Scientist: Which surface of the target does this antibody Fv cover? The target is a DUF2384 domain-containing protein from Pseudomonadota, possibly just one domain of it.

Target sequence: MRETLIVRAEDIRAARLCFQGARPWFRRHGLDWQAFLAEGLPSEVLAATGDAMALRVIAEAEKRAARMTGED

Starting design: VH: QVQLQQSGPEDVKPGASVKISCKASGYKETYFPPRFNWVKQSPGKGLEWLAHIGVLSLTSYNPSLKSRATLTVDKSSSTVYLELRSLTSEDSSVYYCARVFLTNLNNFMDYWGQGTTVTVSS VL: DIVMTQTPSSLPVSLGDQASISCRSSQSLLKSNGNNFLEWYLQKPGQSPKLLIYKASNRASGVPDRFSGSGSGTDFTLKISRVEAEDLGIYYCFQIRKRPQTFGAGTKLELK

Structure prediction before any mutation:
């Protein structure tokens, strides 16, 4: 199994988006909001939606991962 | 399965600019761009990290480039470009693009293009 | 900038020899999470570089177990337990701890 970049709820907040908007967005795309809060989701799943706001959240997840995997 | 195909050799005069392409294929994702580094290899001097481009086309450059480089993306063709301006003989090198594999645990260059030779001669 | 110093610059070997390549960094590559952000790449003649080792000691997918990485902080080693012809080329260490990310000058593994 290959490791993936996991997007978490904190990445939504870092992108300056709120949960009140994110929850119905998850529903519209068939994504489980409660599972996301608990475990996060692979970035590929969010990217597959093609949504510009998903890309903003993924960009924040990348900044977080870069700090965790090398850079200060 | 991921493949990075770079543009062919460039033979240019000092002061000119070049634009090197790196076309990515073999992705199963419905969205581009992934993350890339550019790496320079000078004859006898080894490897030098030049620049990074990531999601939302966010870029970072080695100061050694002295603001002479620009990375851009064409999402429709899955192609990343490195433009180098005001070339000198010191820019004569092989230039590589490499995909950055980034997860919560790992960060490395897992696929490399074949390289593009740039020769700057008067 | 973090300076990466590789020794030796050239390492002549016979097939079947054990080989050892040193890489030293001017600043610690160890982060508070316990990981060392040091990678090893091999560039075979006429080819692009390829990843061998990440986080100092983890072999990349498809890399034979005769390759091993070790070390921490500022002092790192790549060992090849039994050199094969396909192992010849130039080995580079690479740090991702701080930008600009930097390579060592390389170590050429070549036949005697």

Colleague: It covers a helical face, the neighbouring N-terminal strand and the acidic C-terminal tail. VH lies over the helices and the N-terminus, while VL meets the tail. Numbering is sequential along each chain. All structures and outcomes here are computed, and none has been tested experimentally. Each mutant is compared with the parent sequence, meaning the best design so far.

Scientist: Do VH N104I and N106H make the binder less effective?

Colleague: Yes, far less effective, by prediction. In the parent, VH Asn104 hydrogen-bonds to the backbone of target Ile6, and VH Asn106 to target Glu3. Isoleucine's side chain cannot hydrogen-bond, which may matter, but the mutant has no reliable modelled arrangement and either mutation could be responsible.

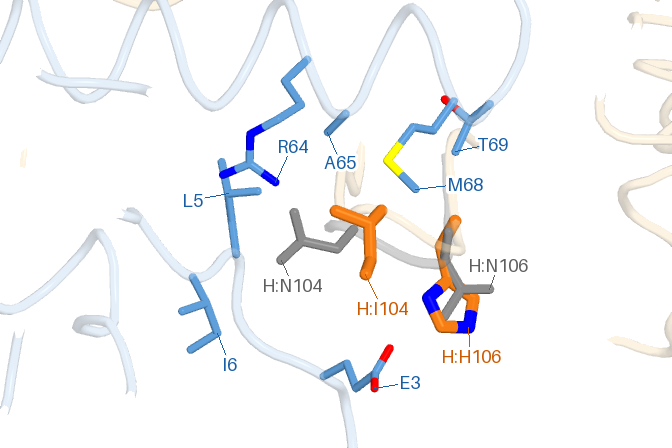
VH N104I and N106H near target Glu3, Ile6 and Arg64, with old side chains gray, new ones orange and target residues blue. In every panel, a dashed line is a polar contact in that particular model; some don't hold up in repeat predictions, and the text doesn't count them.

Scientist: Assess whether VH L58I with N104D damages binding.

Colleague: It doesn't; predicted binding is stable, and the parent stays. VH Asp104 trades the backbone hydrogen bond for salt bridges with target Arg8 and Arg64, perhaps an even exchange. VH position 58 only grazes the target with either side chain.

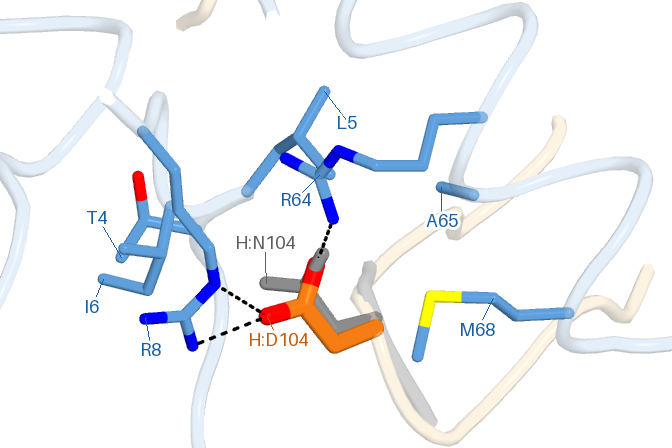
VH N104D near target Ile6, Arg8 and Arg64.

Scientist: Do VH T30A and VL F37Y leave binding unchanged?

Colleague: Yes, essentially unchanged in the prediction, so neither is kept. VL Tyr37 retains phenylalanine's contact with target Thr69 and Gly70 and adds a hydrogen bond to the Met68 backbone. VH position 30 remains peripheral, while VH Tyr31 shifts from target Leu55 toward Glu44.

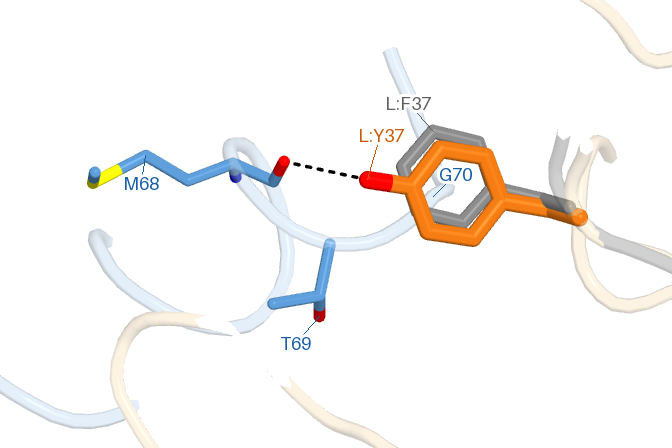
VL F37Y beside target Met68, Thr69 and Gly70.

Scientist: Is the mutant with VH L56W and VL K31R going to bind worse?

Colleague: Yes, it is predicted to be worse. VH Leu56 rests against target Leu55, Arg56 and Ala59, where tryptophan may be too bulky. VL Lys31 bonds to the target's Arg67 backbone and pairs with Asp72. Arginine keeps that charge, but the mutant's placement is too uncertain to show what survives.

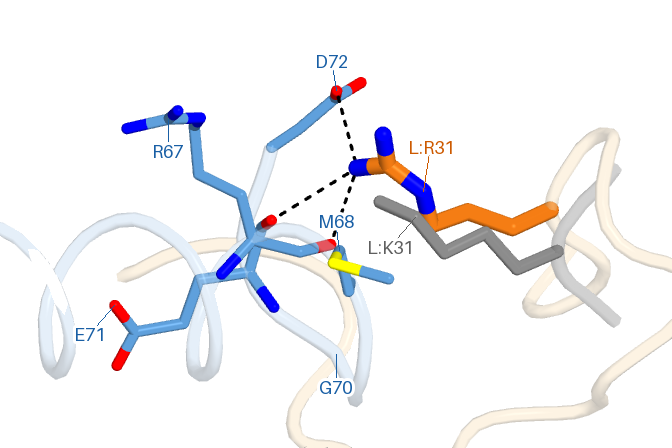
VL K31R near target Arg67 and Asp72.

Scientist: Would VH F101L and T103N be worth keeping?

Colleague: No, predicted binding declines. VH Phe101 lies against target Glu3, and VH Thr103 against Glu3 and Thr4. Losing the ring and threonine's branched shape could loosen that fit, though no dependable complex emerges to confirm it.

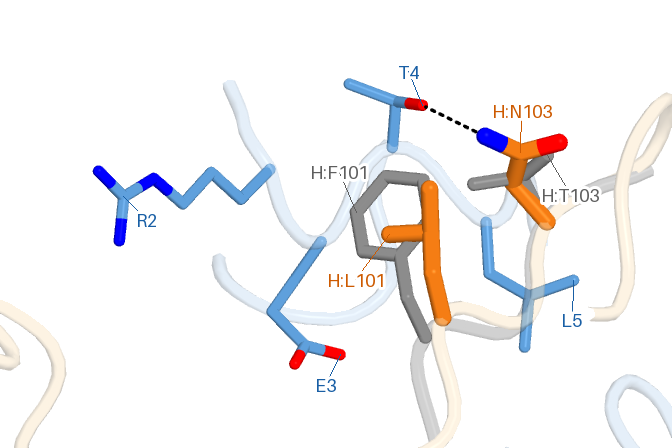
VH F101L and T103N near target Glu3 and Thr4.

Scientist: Do VH N107T and VL I96M weaken the binder?

Colleague: Yes, it is expected to be weaker. VH Asn107 touches and hydrogen-bonds to target Thr69, which the shorter threonine may struggle to reach. VL Ile96 only skims the tail. The mutant's position is unresolved, so the blame can't be assigned.

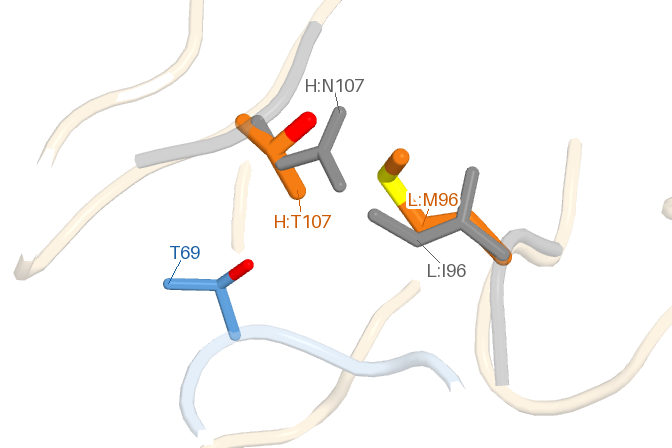
VH N107T and VL I96M near target Thr69.

Scientist: Do VH Y31E and VL F37N harm binding?

Colleague: They don't; computed binding holds steady, and the parent remains. VH Glu31 gives up tyrosine's contacts with target Ala47 and Leu55. VL Asn37 loses target Thr69 but hydrogen-bonds to the Gly70 backbone, which VL Arg97 releases. A new bond from VH Thr103 to target Glu3 may help compensate.

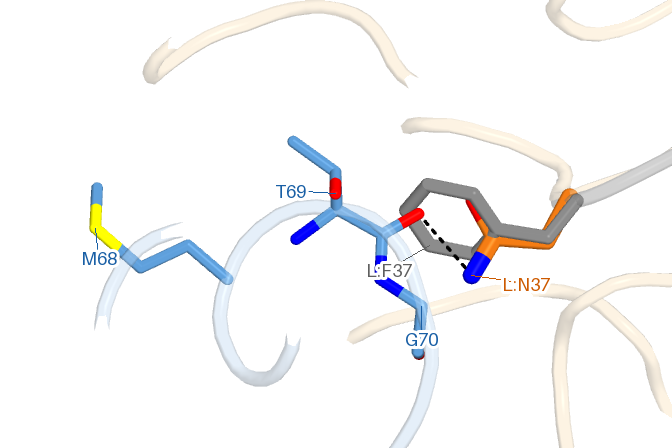
VL F37N beside target Thr69 and Gly70.

Scientist: Does binding stay the same with VH F101W and T103Y?

Colleague: No, predicted binding falls sharply. Both side chains grow where the parent already meets target Glu3 and Thr4, so crowding is plausible, although no trustworthy complex results. With the earlier leucine and asparagine pair also losing, this patch may need a particular shape.

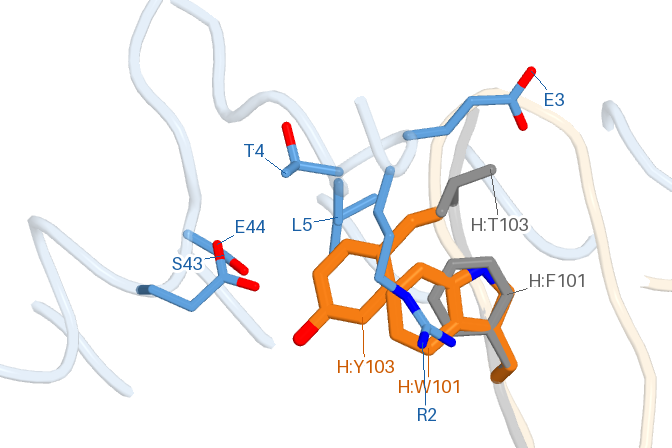
VH F101W and T103Y, laid onto the parent's pose, near target Arg2, Glu3 and Thr4.

Scientist: Will the VH L56N and L102F mutant bind worse?

Colleague: Yes, far worse in the prediction, with no settled placement. Asparagine puts a polar group on the largely nonpolar patch around target Leu55 and Ala59. VH Leu102 fits against target Glu62 and Ala65, where a rigid ring may not. Either could explain the drop.

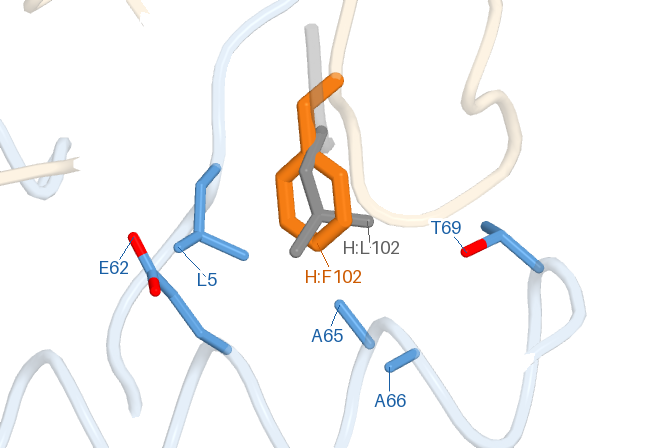
VH L102F near target Glu62, Ala65 and Ala66.

Scientist: Are VH L102R and VL N33E worth adopting?

Colleague: No, binding is predicted to decline. Arginine might seem suited to target Glu62, but it puts a long, charged chain where leucine meets Ala65. VL Asn33 hydrogen-bonds to the target's Met68 backbone, and glutamate would bring negative charge toward the acidic tail. Both are guesses, since the mutant can't be placed reliably.

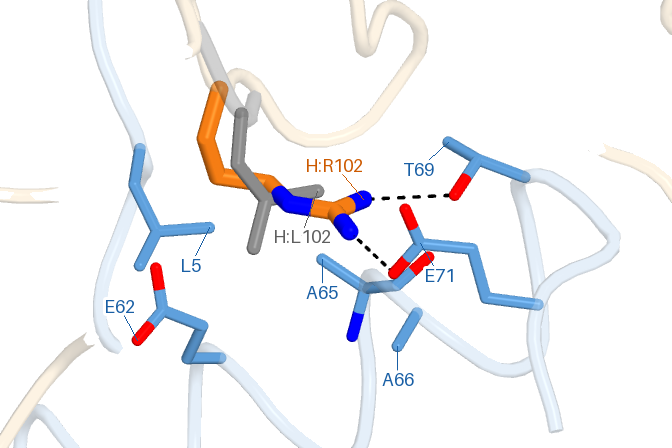
VH L102R near target Glu62, Ala65 and Glu71.

Scientist: Do VH N104D and N107Q make binding less effective?

Colleague: No, it is modelled as equally effective, so the parent stands. VH Asp104 again exchanges the bond to target Ile6 for salt bridges with Arg8 and Arg64. VH Gln107 preserves the contact and hydrogen bond with target Thr69, suggesting that a longer amide serves too.

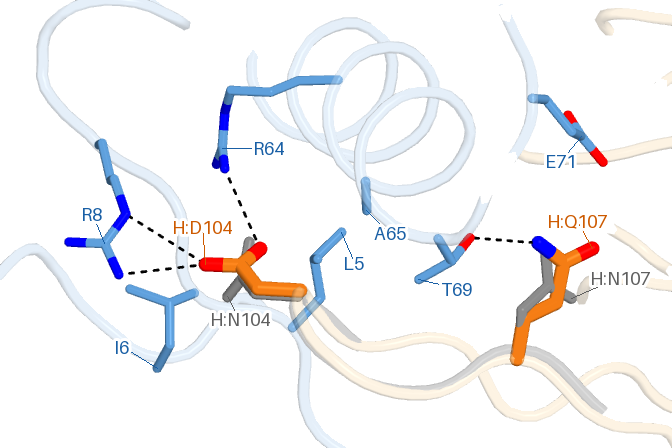
VH N104D and N107Q near target Arg8, Arg64 and Thr69.

Scientist: Assess whether VH R35Y with VL K98T hurts binding.

Colleague: It does; predicted binding suffers. VH Arg35 forms a salt bridge with target Glu62, which tyrosine cannot reproduce. VL Lys98 only brushes target Asp72. Both mutations remove positive charge facing acidic residues, a plausible cause, though the mutant's geometry is uncertain.

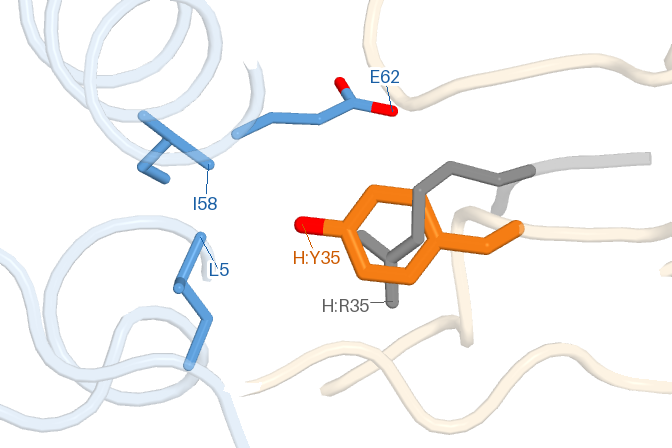
VH R35Y near target Ile58 and Glu62.

Scientist: Do VH T30A and L105R leave binding as it is?

Colleague: No, predicted binding goes up. VH Leu105 hardly reaches target Thr69, whereas arginine forms a salt bridge with Glu3. VH Thr103 also gains a hydrogen bond to that glutamate, and VL Lys31 now touches target Gly70. VH Ala30 stays marginal, so arginine looks the likelier contributor, although it isn't tested alone. This mutant becomes the parent sequence.

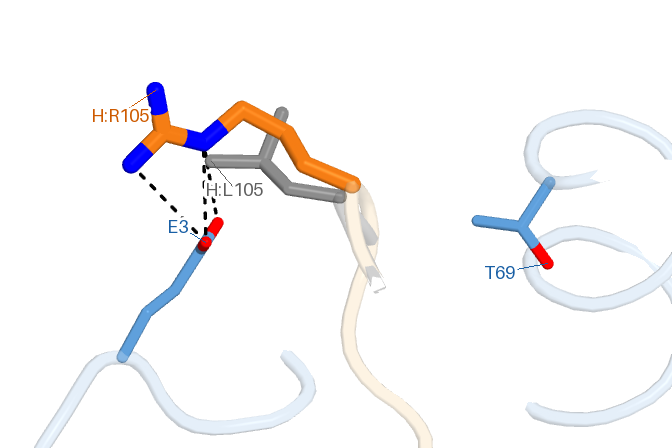
VH L105R near target Glu3 and Thr69.

Scientist: Is the mutant with VH F36L and VL F37Y going to bind worse?

Colleague: No, it is predicted to bind better, and both mutations carry forward. VL Tyr37 again adds its bond to the target's Met68 backbone. VH Tyr31 gains contact with target Ile58, while VL Lys31 loses a bond to the Glu71 backbone. VH position 36 has no steady target contact before or after. Since F37Y earlier appeared in a neutral pair, Leu36 may help indirectly, or the changed parent may matter.

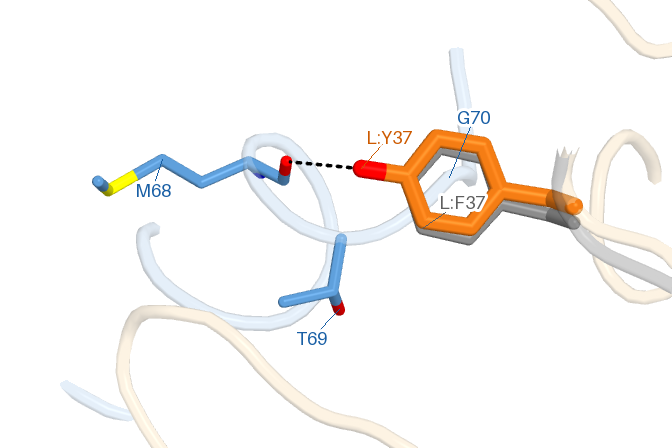
VL F37Y next to target Met68, Thr69 and Gly70.

Scientist: Would VH Y31L and N104D be worth keeping?

Colleague: No, computed binding declines. VH Asp104 makes its usual salt bridges, but VH Leu31 keeps only target Ala47, losing tyrosine's contacts with Leu55 and Ile58. VH Leu56 also slips off target Ala59. A looser fit on the helices may be responsible, though glutamate at VH position 31 was tolerated in an earlier parent with a different partner mutation.

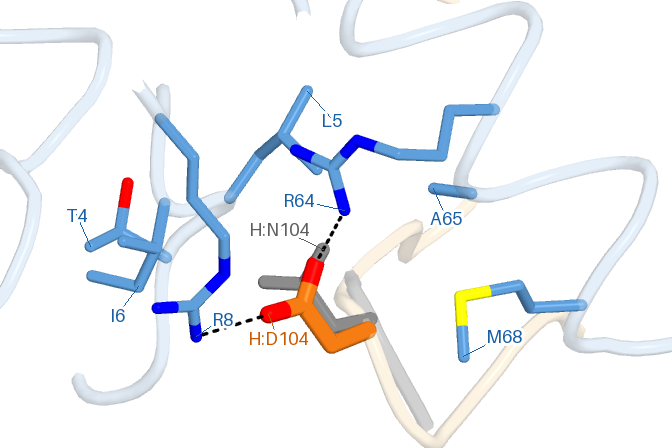
VH N104D beside target Ile6, Arg8 and Arg64.

Scientist: Do VH G54T and L102Y render the binder less effective?

Colleague: Yes, much less effective by prediction, and no convincing complex forms. VH Gly54 lies at the edge of target Glu62, where threonine adds bulk. Tyrosine enlarges VH position 102, facing target Glu62 and Ala65. Every larger replacement for Leu102 has been in a losing pair, which suggests limited room without proving it.

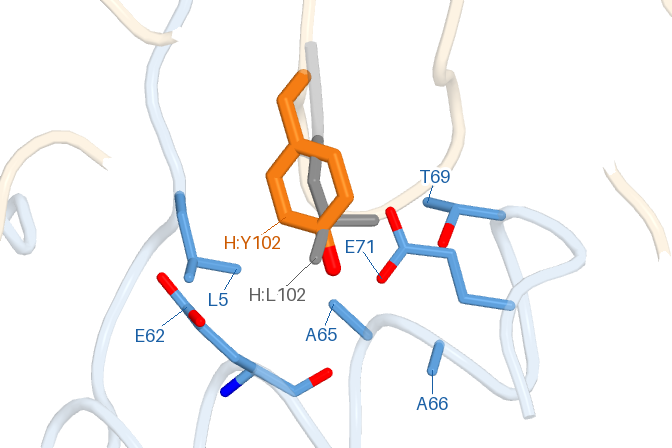
VH L102Y near target Glu62, Ala65 and Ala66.

Scientist: Do VH S60G and N104D damage binding?

Colleague: They don't; predicted binding improves, and this becomes the parent sequence. VH Asp104 replaces the bond to target Ile6 with the Arg8 and Arg64 salt bridges, and now also lies against Met68. VH Arg35 gains a salt bridge with target Glu71. VH position 60 makes no lasting contact either way. Glycine may let the loop adjust, but the contacts don't establish that, and N104D brought no gain in its other pairings.

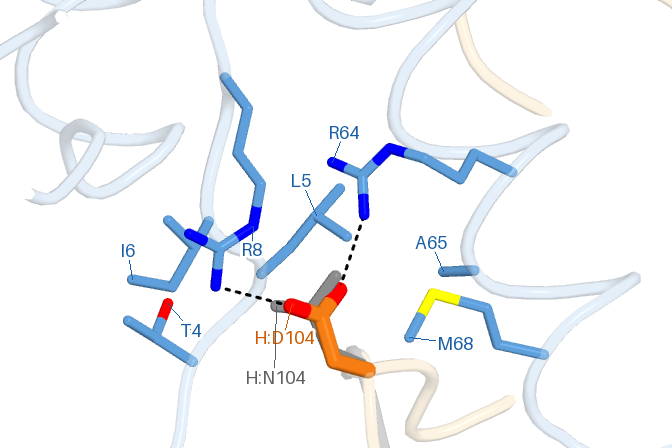
VH N104D among target Arg8, Arg64 and Met68.

Scientist: Which design is best overall?

Colleague: That one, carrying VH T30A, F36L, S60G, N104D and L105R with VL F37Y. It is predicted to bind far better than the start, with moderate confidence in the modelled interface.

Final design: VH: QVQLQQSGPEDVKPGASVKISCKASGYKEAYFPPRLNWVKQSPGKGLEWLAHIGVLSLTGYNPSLKSRATLTVDKSSSTVYLELRSLTSEDSSVYYCARVFLTDRNNFMDYWGQGTTVTVSS VL: DIVMTQTPSSLPVSLGDQASISCRSSQSLLKSNGNNYLEWYLQKPGQSPKLLIYKASNRASGVPDRFSGSGSGTDFTLKISRVEAEDLGIYYCFQIRKRPQTFGAGTKLELK

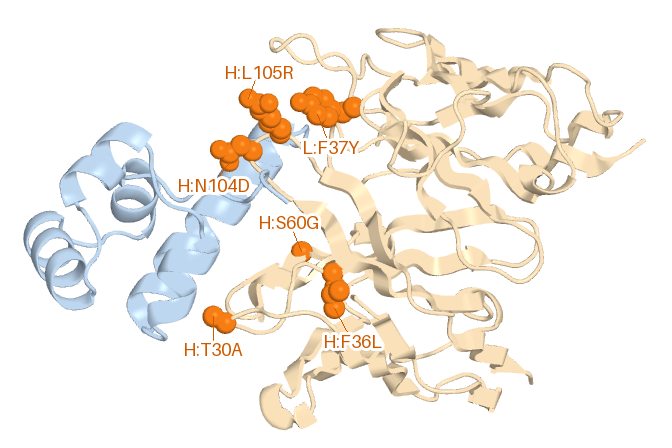
The whole final complex, with the target pale blue, the binder pale orange and side chains that differ from the start as orange spheres.

Scientist: So what does this target want from a binder?

Colleague: The predictions favor matched charges around a close nonpolar fit. VH Arg35 pairs with target Glu62 and Glu71, VL Arg97 with Asp72, and VL Arg99 with Glu71. VH Asp104 complements target Arg8 and Arg64, though its benefit depends on context. VH Arg105 arrives with a gain, but its salt bridge is not evident in the final model.

On the helices, they favor VH Tyr31, Val55, Leu56 and Leu102. Target Glu3 takes contact from VH Phe101 and hydrogen bonds from VH Thr103 and Asn106. Target Thr69 suits an amide at VH position 107, while the nearby backbone bonds to VL Lys31 and Tyr37.

They disfavor extra bulk at VH positions 56 and 101 to 103, a polar residue at VH 56, a nonpolar one at VH 104, and removing positive charge opposite the target's acidic residues. Because the mutations all come in pairs, these are leads to test individually.